Changing an antibody Fv against a RelE/ParE family toxin

The target is a type II toxin-antitoxin system RelE/ParE family toxin from the Chryseobacterium group.

Target sequence (residues written without a prefix): MFQIEWSVTASKQRAIALEFWIEHNKSQTYSKKIFKESLRFEKLLVKNPFLGQITDFYEVRRVLILKNFSMYYKILNNLILIVAFRDNRRNPNNLEIDK

Starting binder (heavy chain H: and light chain L:, each numbered sequentially): VH: EVQLQQSGPDLVKPGASVKISCKTSGYISIEDALHWVKQSHGKSLEWIGGIVLGIGYTSYNQKFKDKATMTVDKSSSTGYMELRSLTSEDSAVYYCTRVDGFFGRSVYFDYWGQGTLVTVSS VL: DIQMTQTTSSLSASLGDRVTITCSASQGIGRNLNWYQQKPDGTVKLLIYYTSNLQSGVPSRFSGSGSGTDYSLTISNLEPEDIATYYCQQSTIRTSTFGGGTKLEIK

Predicted starting complex, target first:
Amino acid sequence: MFQIEWSVTASKQRAIALEFWIEHNKSQTYSKKIFKESLRFEKLLVKNPFLGQITDFYEVRRVLILKNFSMYYKILNNLILIVAFRDNRRNPNNLEIDK
Amino acid sequence: EVQLQQSGPDLVKPGASVKISCKTSGYISIEDALHWVKQSHGKSLEWIGGIVLGIGYTSYNQKFKDKATMTVDKSSSTGYMELRSLTSEDSAVYYCTRVDGFFGRSVYFDYWGQGTLVTVSS
Amino acid sequence: DIQMTQTTSSLSASLGDRVTITCSASQGIGRNLNWYQQKPDGTVKLLIYYTSNLQSGVPSRFSGSGSGTDYSLTISNLEPEDIATYYCQQSTIRTSTFGGGTKLEIK
């Protein structure tokens, strides 16, 4: 059974996205939806680790969340490591991936 | 430093509800979570669920989803758990516990409240 | 649904002894195994997280080890304050399961 872990970088990136949309919308509703969908995709990845599209980054795959967010991951033995989380609308050119 | 202060013990009748409070201190990140744990007398610890403090997202142990409701009042840094339709099976000590950081990692409970005794008797 | 088993429910040892408490999982859990101490007054504290990391403020006589499905907590030099019940816990992203506990008593 695959385990899911989030890198420090990916966790910070998601937290930044959640905080932005709370402040922008003056509501938790959208950020709660973003968070919930990221957890739903963790379950999907456990069942099908190769679900995500191959990226230009070595051994990194990507799934799209709510059309506007990308969740990047590696498959390491029985571990799925989430290495980045990106809001595609805000900083499309600056992707940081933690090893 | 994080401290968790729970409300005092409750003696309640079958069929009633009880609401336990857990006030937290210290910095709260948007992804910090408050968790609740049950311990019946002489038994092991049993995870009830967790609530993400900054956004109110909840995750329940399936066993407790029809028994417990977790909420948070962000302005007072206080989490609540309401237990409904009480029976003698609900008599236990209930702990709140917290993890710093983000909900998406494997969690460990590094801060614990003192526990709240709930006694259900007729 | 991952079940955690502590087969020894009660353990007696002498001061200064090396004590080992074991815990097993129904399936592989990697490093996601934590240890807690519950004192007789009900106070609960984290001892070890992620199998082997010592929580701040916990004496160095406590250590954790294991992998796959089999884990242990070791107390290298038993002290009077170590009278407690010890629980292992697995915690995945959305679920958490505790072992049945091991009550440690000093002869």

All structures and binding outcomes here are computed predictions, not measurements.

1. Problem: Would H:I55M + L:R94L make the binder better? Solution: Probably not; predicted binding is far worse. In the starting design, H:I55 in CDR-H2 rests on F35, while L:R94 in CDR-L3 forms a salt bridge with E42 and hydrogen-bonds to the L39 backbone, despite lying near the like-charged K43. Leucine can make neither bond, but the variant has no reliable pose to confirm a cause.

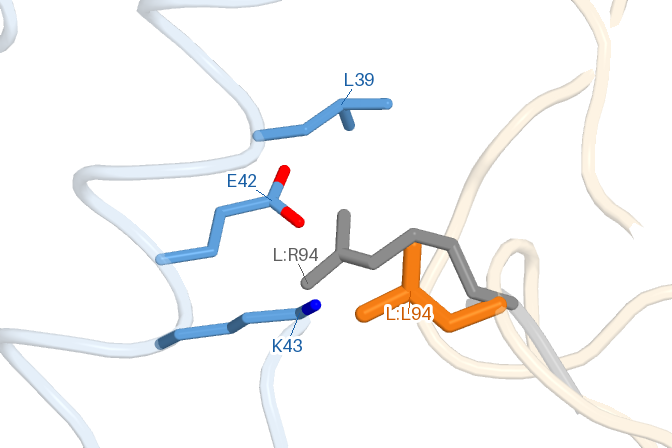
L:R94L near L39, E42 and K43, with the variant laid onto the earlier pose; the old side chain is gray, the new one orange and target residues blue. These views use one predicted model apiece and draw its polar contacts as dashes; the text goes by what most predictions agree on, which may be fewer bonds.

2. Problem: Imagine a binder differing from the best design so far only by H:E31H + L:I29Y. How would its affinity compare? Solution: Predicted affinity is lower. H:E31 in CDR-H1 pairs with R14 and lies against A15 and L18; L:I29 in CDR-L1 just grazes Q3. Histidine gives up the negative charge and tyrosine adds bulk, though the uncertain pose leaves their effects unresolved.

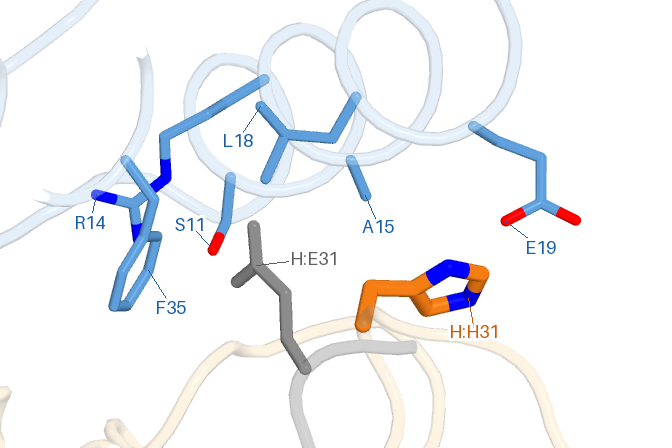
H:E31H with S11, R14, A15, L18, E19 and F35.

3. Problem: Does H:I30V + H:G104V leave binding intact? Solution: No, it is predicted to impair binding severely. H:I30 in CDR-H1 covers A15, L18, E19 and I22 on a target helix, and H:G104 in CDR-H3 skims W6 and R14. Valine may underfill the first site or restrict the loop at the second; no dependable pose emerges.

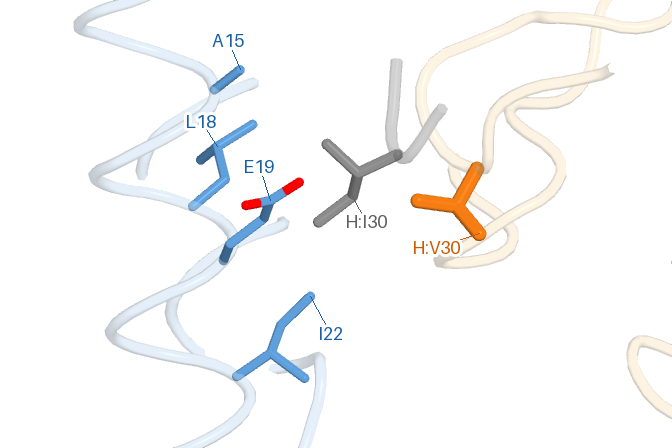
H:I30V near A15, L18, E19 and I22, with the variant laid onto the earlier pose.

4. Problem: Would H:E31D + H:G54S improve the binder? Solution: Probably not; it looks worse in the model. Aspartate keeps the charge facing R14 but has less reach. H:G54 in CDR-H2 hydrogen-bonds to Q28 through its backbone, which serine might constrain. Neither idea can be checked, as the variant's placement is uncertain.

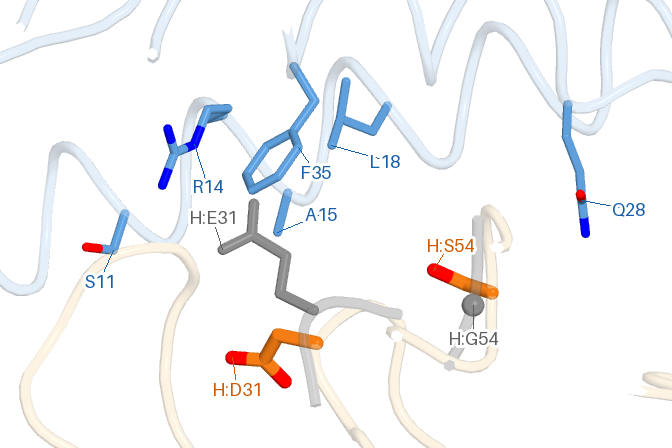
H:E31D + H:G54S with S11, R14, A15, L18, Q28 and F35.

5. Problem: Imagine the binder with H:E31Y + H:G54T + H:I55Y. How would its affinity compare? Solution: Predicted affinity is much lower. Larger side chains replace the residues contacting R14, Q28 and F35. Crowding is plausible, but the model cannot place this variant with confidence.

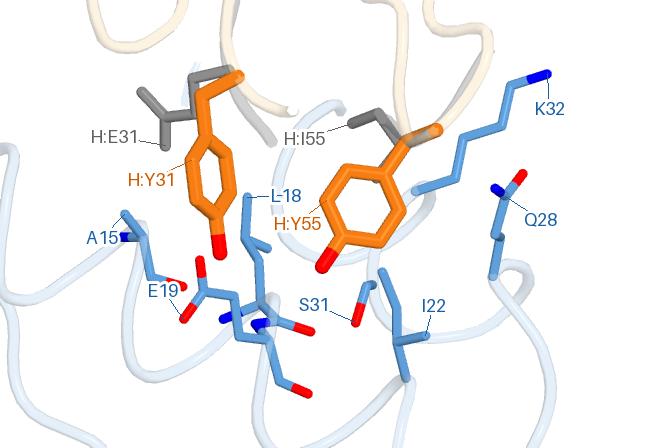
H:E31Y + H:I55Y near L18, I22, Q28 and K32, with the variant laid onto the earlier pose.

6. Problem: Does H:I30R + H:I55T leave binding intact? Solution: No, predicted binding falls sharply. The isoleucines lie on largely hydrophobic surfaces, around L18 and I22 for H:I30 and at F35 for H:I55. Charged or polar replacements may suit these poorly, although there is no trustworthy pose to inspect.

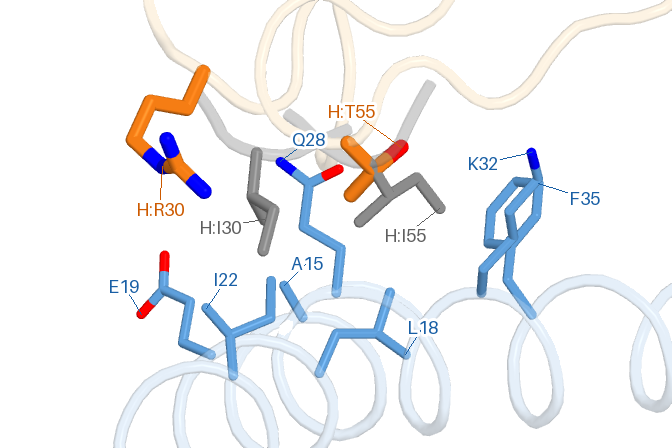
H:I30R + H:I55T near L18, I22 and F35, with the variant laid onto the earlier pose.

7. Problem: Would L:G28T + L:N32T make the binder better? Solution: Probably not; predicted binding is worse. In CDR-L1, the L:G28 backbone hydrogen-bonds to Q3, and L:N32 brushes Q3 and E5 on a target strand. Branched threonines could reshape this loop, but the new contacts are unresolved.

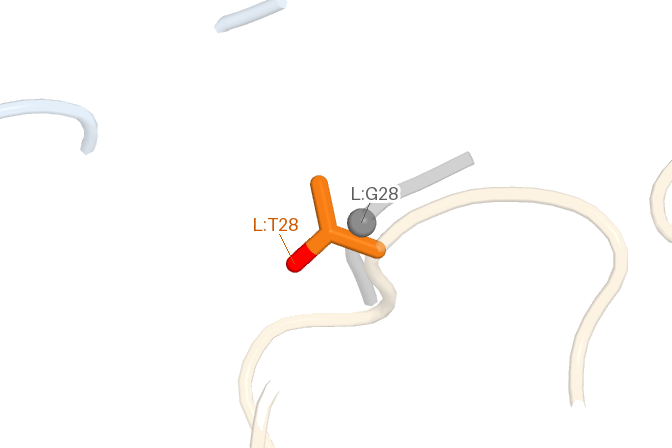
L:G28T, with no target residue near enough to draw.

8. Problem: Imagine the binder with H:E31Q + L:R94D. How would its affinity compare? Solution: Predicted affinity is higher, and this becomes the best design so far. H:Q31 trades the R14 salt bridge for hydrogen bonds to R14 and to the side chain and backbone of S11, still resting on A15 and L18. Unlike glutamate, its amide can donate as well as accept. L:D94 gives up the L39 and E42 contacts but turns likely repulsion from K43 into a salt bridge. Either change, or both, could account for the gain.

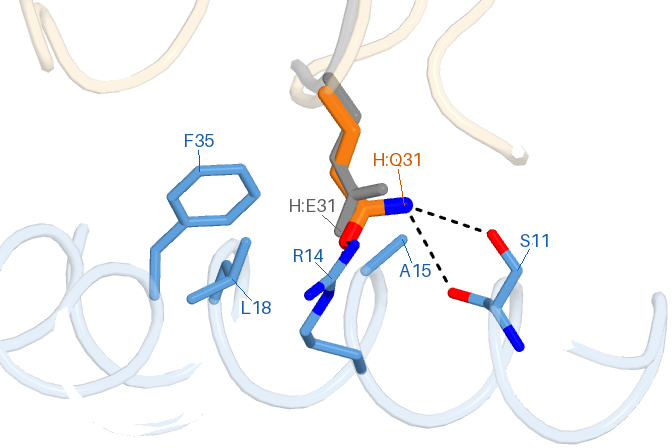
H:E31Q with S11, R14, A15, L18 and F35.

9. Problem: Does H:Q31E + H:G104S + L:D94E leave binding intact? Solution: No, predicted binding is greatly impaired. H:E31 loses glutamine's hydrogen bonds and retains only contact with A15. Yet H:S104 gains hydrogen bonds to W6 and S11, and L:E94 keeps the K43 salt bridge while reaching L39. These additions apparently cannot offset the costs, perhaps those at H:31.

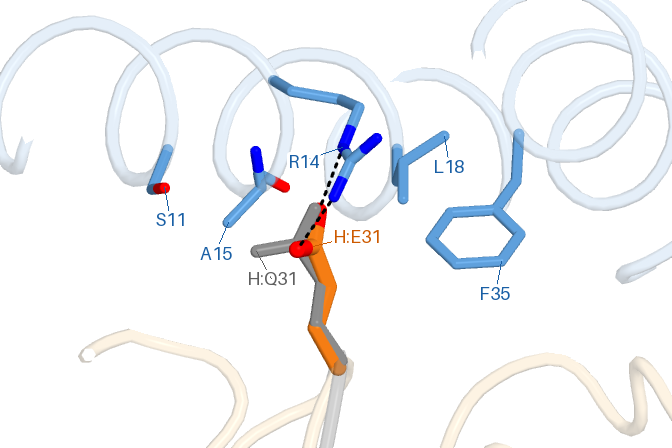
H:Q31E with S11, R14, A15, L18 and F35.

10. Problem: Would H:F102I + H:F103N make the binder better? Solution: Probably, yes; predicted binding improves and both CDR-H3 changes are kept. H:F102 lies against S11 and K12, whereas H:I102 keeps K12 and hydrogen-bonds to S11 through its backbone. Neither the old nor the new residue at H:103 has a lasting target contact. Elsewhere, H:G104 gains a backbone-to-backbone bond with W6, and L:Y50 bonds to E5. Shedding the rings may let the loop settle better.

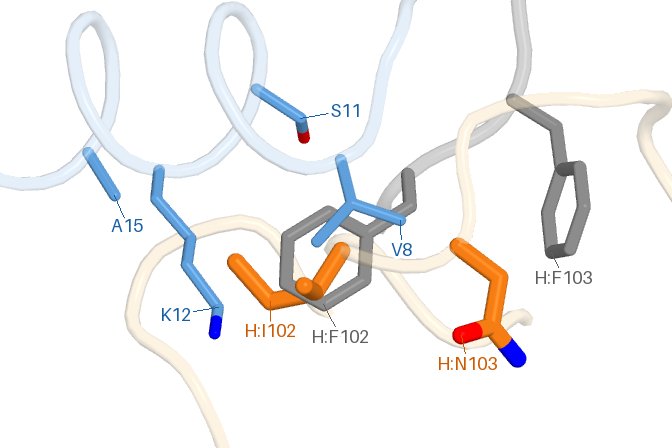
H:F102I + H:F103N with V8, S11, K12 and A15.

11. Problem: Imagine the best design so far with H:Q31E + H:G104S. How would its affinity compare? Solution: Predicted affinity is much lower. H:E31 forms the R14 salt bridge and contacts A15, L18 and F35, but loses the S11 bonds. H:S104 loses glycine's bond to W6. The H:G101 bond to S11 and L:Y50 bond to E5 also disappear, although L:R31 pairs with E5. The salt bridges seem a poor exchange for this hydrogen-bond network.

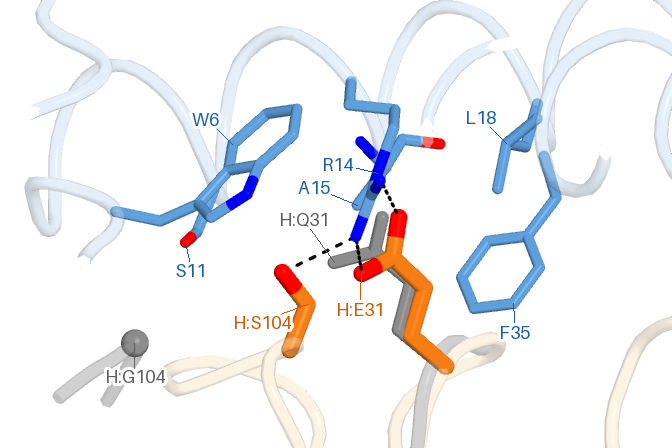
H:Q31E + H:G104S with W6, S11, R14, A15, L18 and F35.

12. Problem: Does H:Q31E + H:G104S + H:D110S leave binding intact? Solution: No, predicted binding weakens. Again H:E31 pairs with R14 but not S11, and H:S104 lets go of W6; the L:N32 bond to Q3 is lost too. The drop is milder than in variant 11, so H:D110S may soften it. Contacts do not explain how, since this CDR-H3 position holds no target residue before or after.

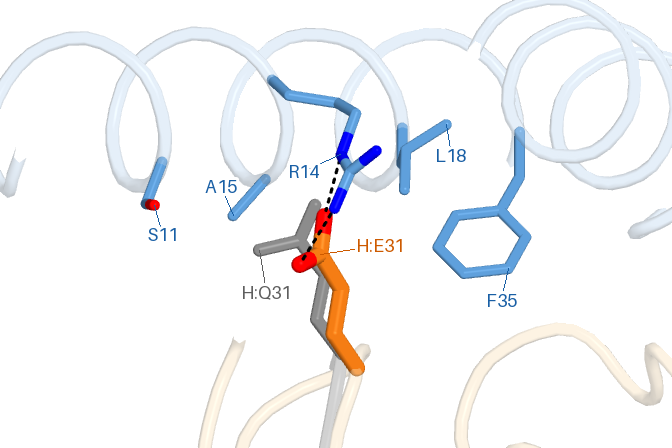
H:Q31E with S11, R14, A15, L18 and F35.

13. Problem: Would H:Q31R + H:I102D improve the binder? Solution: Probably not; it looks far worse in the model. H:R31 keeps only A15, and H:D102 loses both S11 and K12. Arginine may be repelled by R14, while aspartate finds no salt bridge despite the nearby lysine.

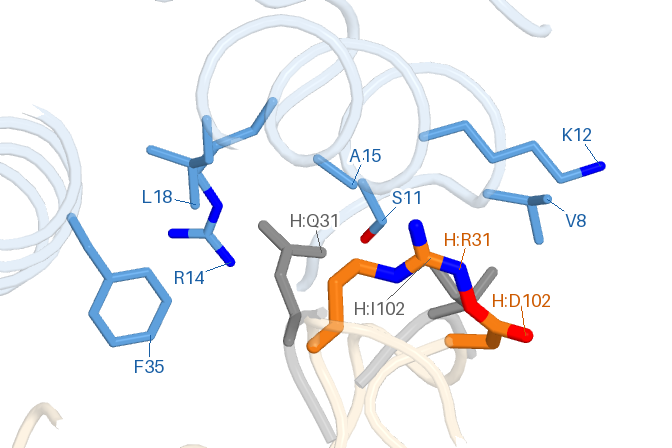
H:Q31R + H:I102D with S11, K12, R14, A15 and L18.

14. Problem: Imagine the binder with H:D32T + H:R105V + H:V107G. How would its affinity compare? Solution: Predicted affinity is much higher, and all these changes carry forward. In CDR-H3, H:R105 pairs with E5, whereas H:V105 rests on F35, a natural hydrophobic partner. L:R31 now pairs with E5, H:N103 replaces H:G104 in bonding to the W6 backbone, and L:Q27 reaches M1. The H:G101 bond to S11 and H:I102 contact with K12 are lost. H:32 in CDR-H1 and H:107 in CDR-H3 have no stable target contact either way but may influence loop shape, so valine cannot take sole credit.

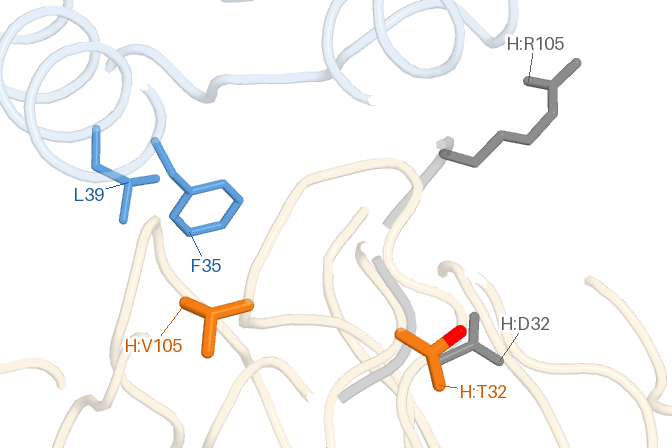
H:R105V + H:D32T with F35 and L39, the old binder laid onto the new pose.

15. Problem: Does H:I30L + H:I55V + L:N32Q leave binding intact? Solution: No, predicted binding is impaired. H:L30 loses A15. H:V55 keeps Q28 and F35 but exchanges L18 for S31 and K32. L:Q32 touches Q3 without asparagine's hydrogen bond. The backbone bond to Q3 passes from L:G28 to L:I29, and L:Q27 leaves M1. Even with similar chemistry, exact shape and length appear to matter.

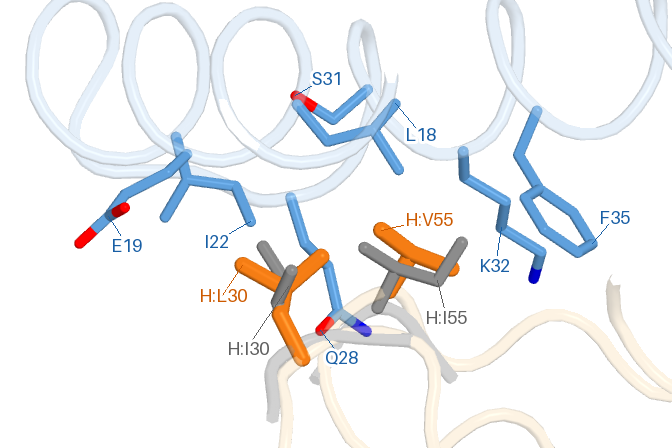
H:I55V + H:I30L with L18, E19, I22, Q28, S31, K32 and F35.

16. Problem: Would L:I29V + L:I93S make the binder better? Solution: Probably not; predicted binding is worse. L:29 only grazes Q3 with either residue. L:I93 in CDR-L3 nestles among I4, L39, E42 and K43, while serine offers just a hydrogen bond to E42. Lost hydrophobic packing is the likelier cause.

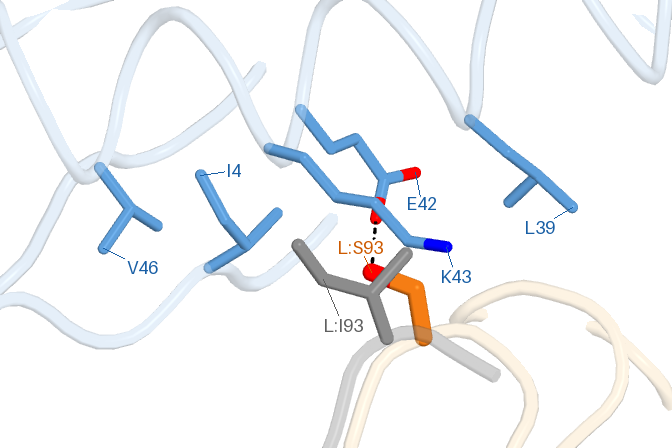
L:I93S with I4, L39, E42, K43 and V46.

The best design overall is variant 14, predicted to bind far better than the start, with a confidently modelled interface. It carries H:E31Q + H:D32T + H:F102I + H:F103N + H:R105V + H:V107G + L:R94D.

Final sequence: VH: EVQLQQSGPDLVKPGASVKISCKTSGYISIQTALHWVKQSHGKSLEWIGGIVLGIGYTSYNQKFKDKATMTVDKSSSTGYMELRSLTSEDSAVYYCTRVDGINGVSGYFDYWGQGTLVTVSS VL: DIQMTQTTSSLSASLGDRVTITCSASQGIGRNLNWYQQKPDGTVKLLIYYTSNLQSGVPSRFSGSGSGTDYSLTISNLEPEDIATYYCQQSTIDTSTFGGGTKLEIK

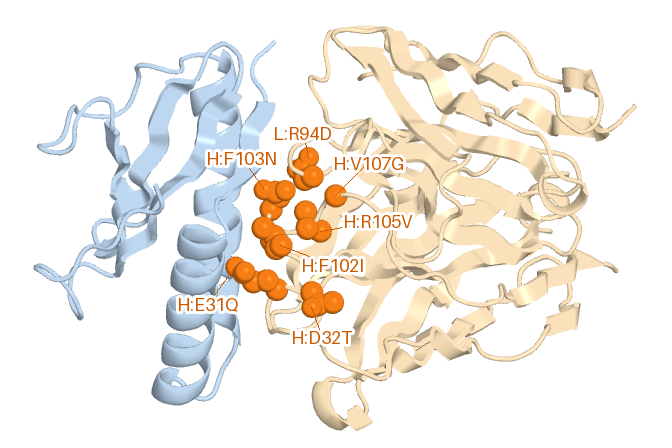
The whole final complex, with the target pale blue, the binder pale orange and side chains that differ from the start as orange spheres.

The predictions favor hydrophobic cover for the target's helices: H:I30 on A15, L18 and I22; H:V52, H:I55, H:Y57 and H:V105 around F35; and L:I93 between L39 and the strand residue I4. They favor a neutral amide at H:31 for S11 and R14, and an acidic L:D94 beside K43. Along the strand, they favor polar partners: the L:G28 backbone and L:N32 for Q3, L:R31 for E5, and H:N103 for the W6 backbone, with the H:I102 backbone holding nearby S11.

The predictions discourage replacing the isoleucines at H:30, H:55 and L:93, putting a charge at H:31 or H:102, and adding side chains at H:G54, H:G104 or L:G28. Every variant combines changes, so these preferences are inferences about individual positions.